Nanobody recognition of a helical site on D-fructose-6-phosphate amidotransferase

A tyrosine ringed by nanobody side chains marked the site studied on D-fructose-6-phosphate amidotransferase from Chloroflexota. It shared a helical surface with a glutamine and a glutamate. Nothing here was measured; structures and outcomes alike were computed.

The target, possibly one domain of the enzyme, had this sequence: MSAYVVANVSINDPESYKSYSSQVPDTIAMYGGKFLVRGGGSKVLEGEWEPARTVIIEFPDMDSLNNWYYSKEYQAIIGIRETAATSNVFVVEGV

The binder began as this 117-residue nanobody: EVQLVESGGGLVQPGGSLRLSCAASGGTSSDYWSGWFRQAPGKEREFVAAIETITGYAAYADSVKGRFTISADNSKNTAYLQMNSLKPEDTAVYYCAKRYTPGKFDWGQGTLVTVSS

Predicted structure:
């Protein structure tokens, strides 16, 4: 059962964020992840909330996702995102 | 400089229980999360459990759900892993890990857990 990271990111410091964004693909690949959505255009169909930059990453399962998120590789760069952007990040199981 | 010290490992029979502790010494900073990983002989280190400092949210590997419980005592900078219904496949060196501040991530030295009849 696939697992997904869903993130909404409001970038405050674009230069610092580029440093994070350029490094993250290698970290997710190590654990079998792939981007499904990486800042593509978005449109609200219903509701009042406006999405910021949206990222969706697919992993083979929740174990792979947890191994990535808590890995030394990802944790070495997560601080850059946390200082360069305001983010809401959550995980969800697929069907 | 922060040092992580694991304790509570040992030899236990299948079905038994152990409680691991991970104490941080040498200073303190804001924790982001505390967690446990394990490495069996000849295998790669794998995620076991983590607890987020602010929310108290805990994540578990599928292989330990329902048997292991992670908790934290933030006043003592200590994380605990309660391991129940232990199986031989849980045999491994268990490593504590903590994230303190942006960019700071440390591992402990490890404590051996052997589950054998």

Numbering ran sequentially along each chain, not by an antibody scheme. In the starting model, the target's Tyr70 lay against binder residues Trp33 in CDR1, Ala50 in CDR2, and Phe37 and Phe47 in the framework, and it hydrogen-bonded to Glu52 in CDR2. From CDR3, Arg99 formed a salt bridge with the target's Glu82, while Phe105 rested on its Lys72 and Gln75. A script made each candidate by substituting residues in the current lead, the best binder design so far.

The first candidate changed Trp33 to Tyr and Pro102 to Lys. The tryptophan had lain against the target's Tyr70 and Gln75, hydrogen-bonding to the latter, while the CDR3 proline had grazed its Gly79. Predicted target engagement was greatly reduced relative to the starting design. No reliable complex emerged, so neither substitution could be singled out.

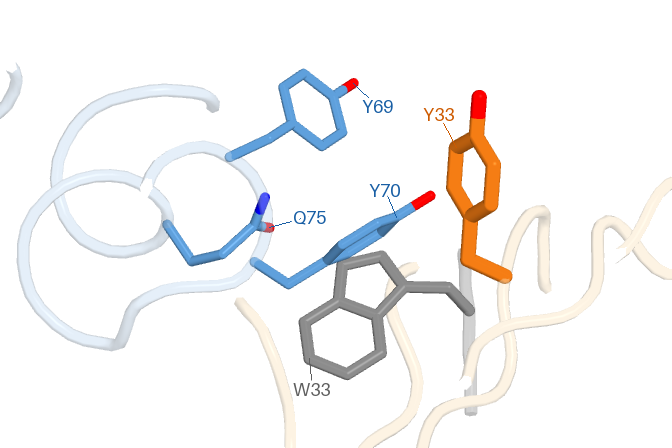
Trp33 to Tyr is shown near target Tyr70 and Gln75, with the old side chain gray, the new one orange and target residues blue. Dashes in these pictures mark polar contacts in a single prediction; a bond that most other predictions lack is treated as absent in the text.

The next candidate combined Tyr32 to Arg in CDR1, Tyr57 to Ser in CDR2, and Thr101 to Arg and Pro102 to Gly in CDR3. Tyr32 had brushed the target's Glu82 and Pro102 its Gly79; the others had no steady contact. With these applied, binding was expected to strengthen, and the candidate became the current lead. Arg32 formed a salt bridge with Glu82, and Arg99 gained a hydrogen bond to target Gln75. Charge pairing plausibly helped, although no substitution was tested alone.

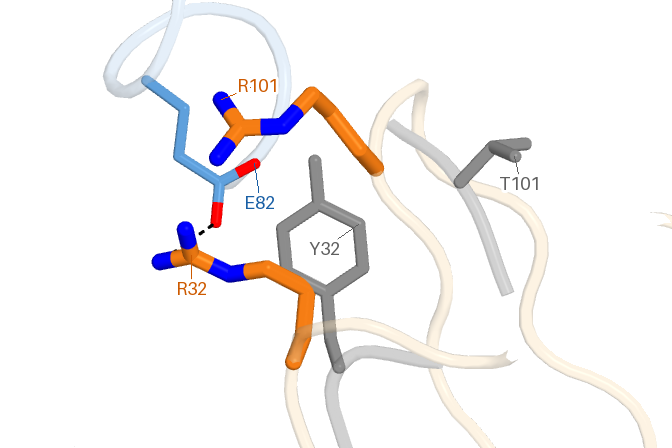
Tyr32 to Arg and Thr101 to Arg are shown with target Glu82.

Ala50 to Pro, Arg99 to Met and Phe105 to Ile followed. On the target, the alanine had touched Tyr70, the arginine Gln75 and Glu82, and the phenylalanine Lys72 and Gln75. The result was a large loss of predicted affinity. The binder could not be placed with confidence. Methionine lacked the charge for a salt bridge, and proline may have distorted the backbone beside Tyr70.

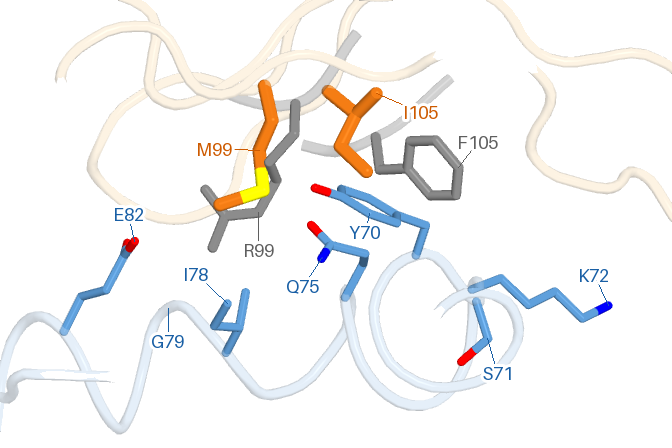
Arg99 to Met and Phe105 to Ile appear with target Lys72, Gln75 and Glu82.

Another candidate changed Arg32 to Lys, Ala59 to Phe and Arg99 to Phe. Both arginines had paired with the target's Glu82, while Ala59 in CDR2 had skimmed its Asn66 and Tyr70. In this variant, the modelled association was far weaker than in the current lead. No dependable geometry was found, leaving lost charge at 99 and crowding at 59 as possible causes.

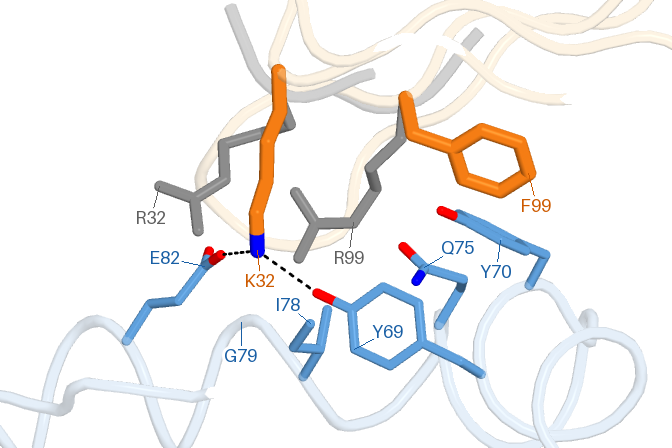
Arg99 to Phe and Arg32 to Lys appear with target Gln75, Ile78 and Glu82.

Arg32 to Ala was then paired with Glu52 to Asp. The arginine had bridged to the target's Glu82, and the glutamate had leaned on and hydrogen-bonded to its Tyr70. Carrying both, the binder was predicted to attach much less firmly. Neither new residue kept a steady contact. Alanine offered no charge, and aspartate, one methylene shorter than glutamate, probably fell short of the tyrosine.

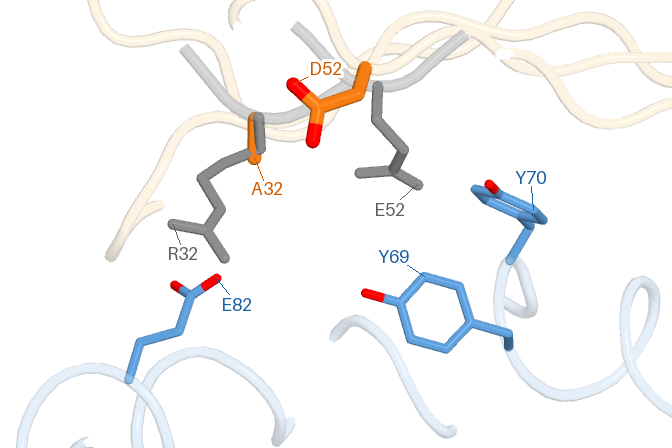
Glu52 to Asp and Arg32 to Ala are drawn with target Tyr70 and Glu82.

The next set comprised Trp33 to Ala, Ala58 to Thr, Arg101 to Ser and Phe105 to Leu. Between them, the two aromatic residues had covered the target's Tyr70, Lys72 and Gln75; the others had no lasting partner. Computed engagement fell far below that of the current lead. No trustworthy structure resulted, though removing both rings may have left too little surface against Gln75.

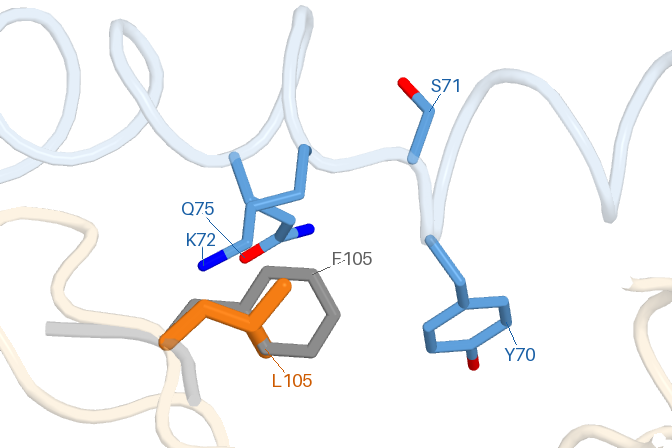
Phe105 to Leu is laid onto the earlier design's pose, near target Lys72 and Gln75.

Ala59 to Val, Arg99 to Lys and Phe105 to Ile came together. On the target, Ala59 had grazed Asn66 and Tyr70, Arg99 had bonded to Gln75 and Glu82, and Phe105 had met Lys72 and Gln75. With these applied, contact was expected to weaken sharply. The model settled on no clear arrangement. Lysine kept the charge but perhaps lacked the reach and branched head that let arginine serve both partners.

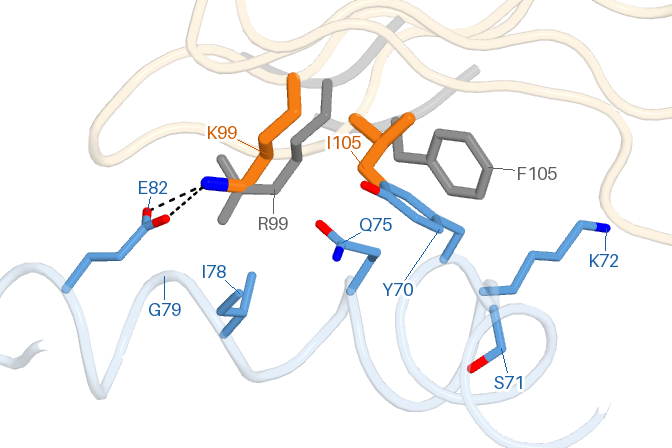
Arg99 to Lys and Phe105 to Ile are shown with target Lys72, Gln75 and Glu82.

A further candidate changed Ala59 to Thr and, in CDR3, Gly103 to Leu and Asp106 to Asn. Each had only brushed the target: the alanine at Asn66 and Tyr70, the glycine at Gln75, the aspartate at Lys72. Predicted affinity suffered a large loss. No reliable complex was obtained, and such light contacts did not explain the drop.

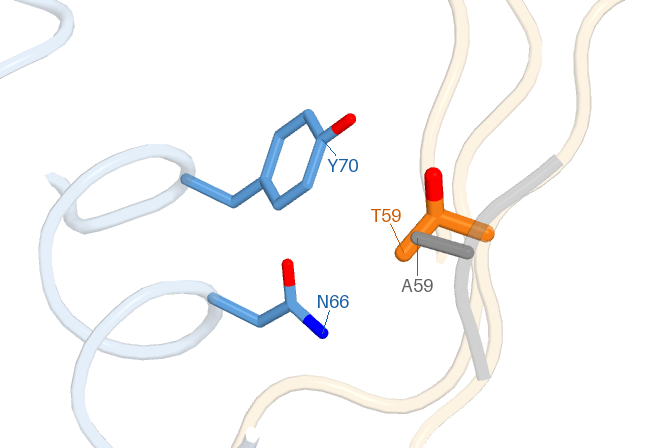
Ala59 to Thr is drawn beside target Asn66 and Tyr70.

Arg99 to Ser was next combined with Phe105 to Leu. The arginine had linked the target's Gln75 and Glu82, and the phenylalanine had rested on its Lys72 and Gln75. In this variant, the modelled association was stronger, and it became the current lead. Ser99 kept a hydrogen bond to Gln75 but had no salt bridge, Leu105 only grazed Gln75, and the binder's Phe47 lost its contacts with target Asn67. These thinner contacts did not account for the gain.

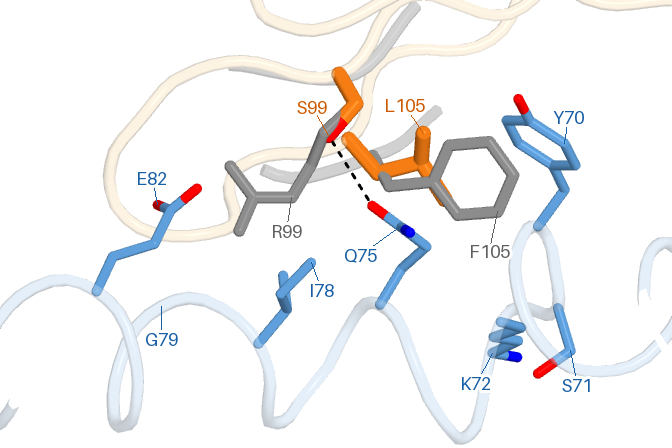
Arg99 to Ser and Phe105 to Leu appear with target Lys72, Gln75 and Glu82.

Trp33 to Met, Ser99 to Arg and Tyr100 to Ser followed. Trp33 had touched the target's Tyr70 and Gln75, Ser99 had hydrogen-bonded to Gln75, and Tyr100 in CDR3 had no steady partner. Carrying these, the binder was predicted to attach more firmly, and it became the current lead. Met33 lay against Tyr70, while Arg99 bonded to Gln75, touched target Ile78 and regained the salt bridge with Glu82. Ser100 brushed that glutamate, and the binder's Glu52, Arg101 and Leu105 gained packing against Tyr70, Glu82 and Gln75, respectively. Shedding two bulky rings may have let the loops settle closer.

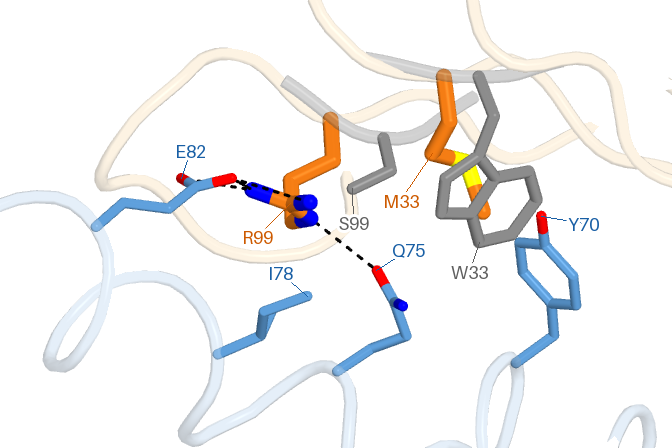
Trp33 to Met and Ser99 to Arg are shown with target Tyr70, Gln75, Ile78 and Glu82.

The next candidate changed Arg99 to Lys, Ser100 to Asp and Gly102 to Leu. All had met the target's Glu82: the arginine by a salt bridge, the serine lightly, and the glycine by a backbone hydrogen bond. Predicted engagement was greatly reduced. No convincing placement emerged. Aspartate may have repelled Glu82, although either of the other substitutions could have disrupted the loop's bonds.

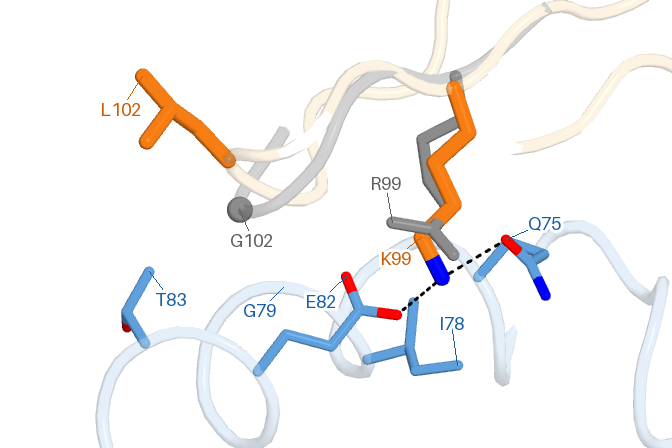
Arg99 to Lys and Gly102 to Leu appear with target Gln75, Gly79 and Glu82.

Ser57 to Tyr was then paired with Gly102 to Leu. The serine had no steady contact, whereas the glycine's backbone had bonded to target Glu82. With both applied, contact was expected to weaken greatly. The bound geometry was uncertain. Because the starting design had accommodated Tyr57, leucine seemed the likelier cause, perhaps by crowding a loop that now lay close to the helix.

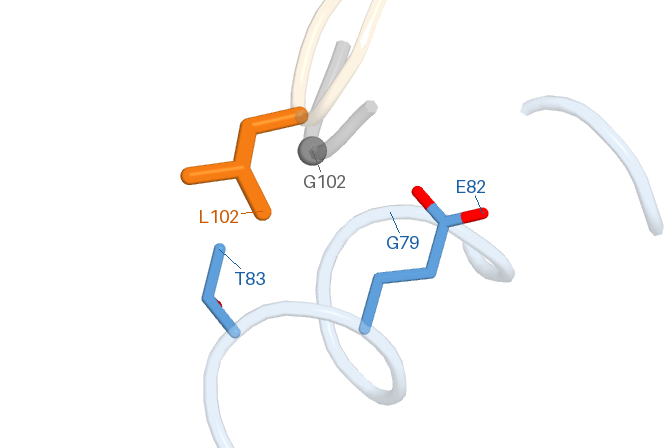
Gly102 to Leu is laid onto the earlier design's pose, near target Gly79, Glu82 and Thr83.

Glu52 to Asp and Gly102 to Asp altered residues that had hydrogen-bonded to the target's Tyr70 and Glu82, respectively. The variant showed a large loss of predicted affinity. It gave no dependable structure, but short reach at 52 and a negative charge near Glu82 were both plausible penalties.

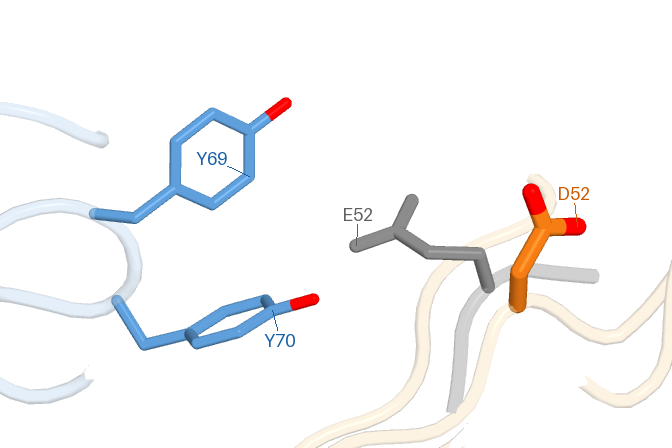
Glu52 to Asp is laid onto the earlier design's pose, beside target Tyr69 and Tyr70.

Another candidate changed Gly102 to Trp and Gly103 to Arg. The first glycine had bonded to the target's Glu82, and the second had skimmed its Gln75 and Gly79. In this variant, the computed association was far weaker than in the current lead. New contacts could not be assigned. The glycines probably allowed a close turn that these large side chains obstructed.

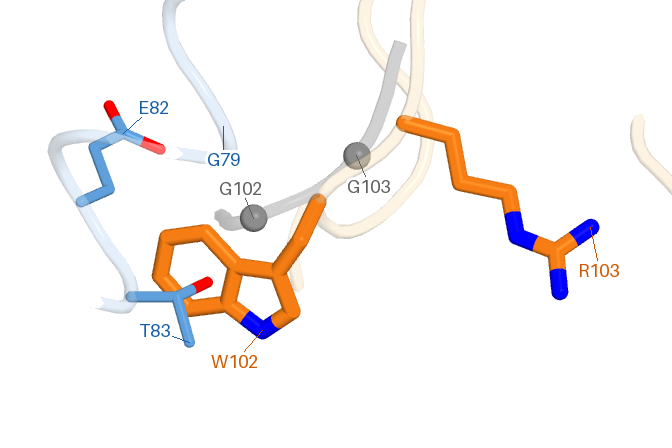
Gly102 to Trp and Gly103 to Arg are drawn with target Gly79, Glu82 and Thr83.

Arg32 to Tyr, Met33 to Pro and Gly102 to Ser were tried together. Arg32 and Gly102 had engaged the target's Glu82, and Met33 its Tyr70. Carrying these, the binder was expected to attach far less firmly. With no reliable complex, the lost charge, proline's backbone constraint and the added side chain at 102 all remained possible causes.

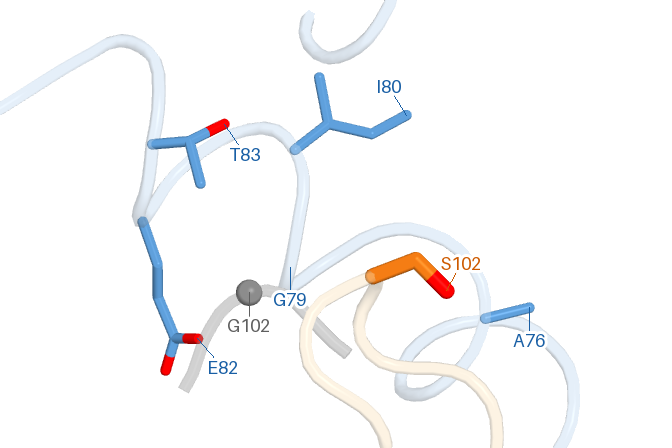
Gly102 to Ser is laid onto the earlier design's pose, near target Gly79, Glu82 and Thr83.

Glu52 to Ile was combined with Arg101 to Ser. Glu52 had touched and hydrogen-bonded to the target's Tyr70, while Arg101 had lain along its Glu82 and bonded to that residue's backbone. Predicted engagement dropped steeply relative to the current lead. No clear binding mode was found. Isoleucine's side chain could not accept a hydrogen bond, and serine was probably too short to replace the arginine.

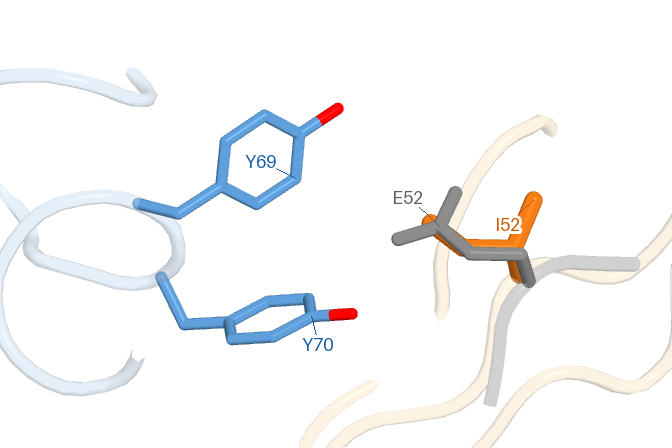
Glu52 to Ile is shown beside target Tyr69 and Tyr70.

The best design overall was the candidate that introduced Met33 and Ser100 and restored Arg99. It was predicted to bind far better than the starting design, and its interface was modelled with confidence. Its net substitutions were Tyr32 to Arg, Trp33 to Met, Tyr57 to Ser, Tyr100 to Ser, Thr101 to Arg, Pro102 to Gly and Phe105 to Leu.

Its sequence was: EVQLVESGGGLVQPGGSLRLSCAASGGTSSDRMSGWFRQAPGKEREFVAAIETITGSAAYADSVKGRFTISADNSKNTAYLQMNSLKPEDTAVYYCAKRSRGGKLDWGQGTLVTVSS

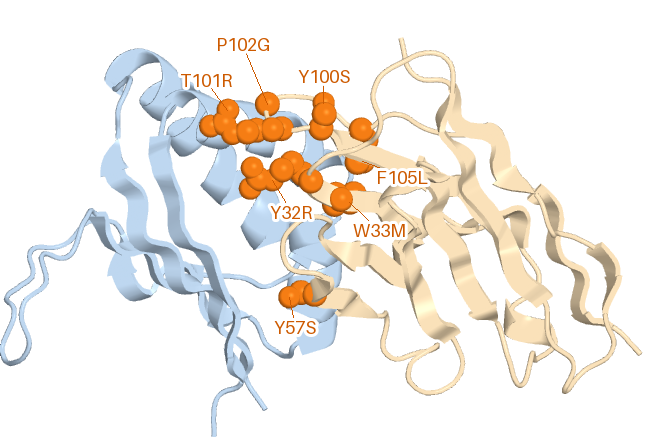
The whole final complex is shown with the target pale blue, the binder pale orange and side chains that differ from the start as orange spheres.

The predictions favored a binder that enclosed the target's Tyr70 with nonpolar side chains, here Met33, Phe37, Phe47 and Ala50, and reached it with a hydrogen bond from Glu52. Around the target's Glu82 they favored arginines at 32, 99 and 101 and a backbone hydrogen bond from Gly102. The target's Gln75 took a hydrogen bond from position 99 and nonpolar contact from Leu105. Aromatic rings were not required at 33 or 105, and serine served at 99 in one lead.

The predictions disfavored candidates that shortened Glu52 or made it nonpolar, enlarged Ala59, replaced Arg32 or the glycines at 102 and 103, put lysine or a nonpolar residue at 99, introduced proline at 33 or 50, or brought acidic side chains near the target's Glu82. Each of these came with other substitutions, so the cautions applied to combinations and only by inference to single residues.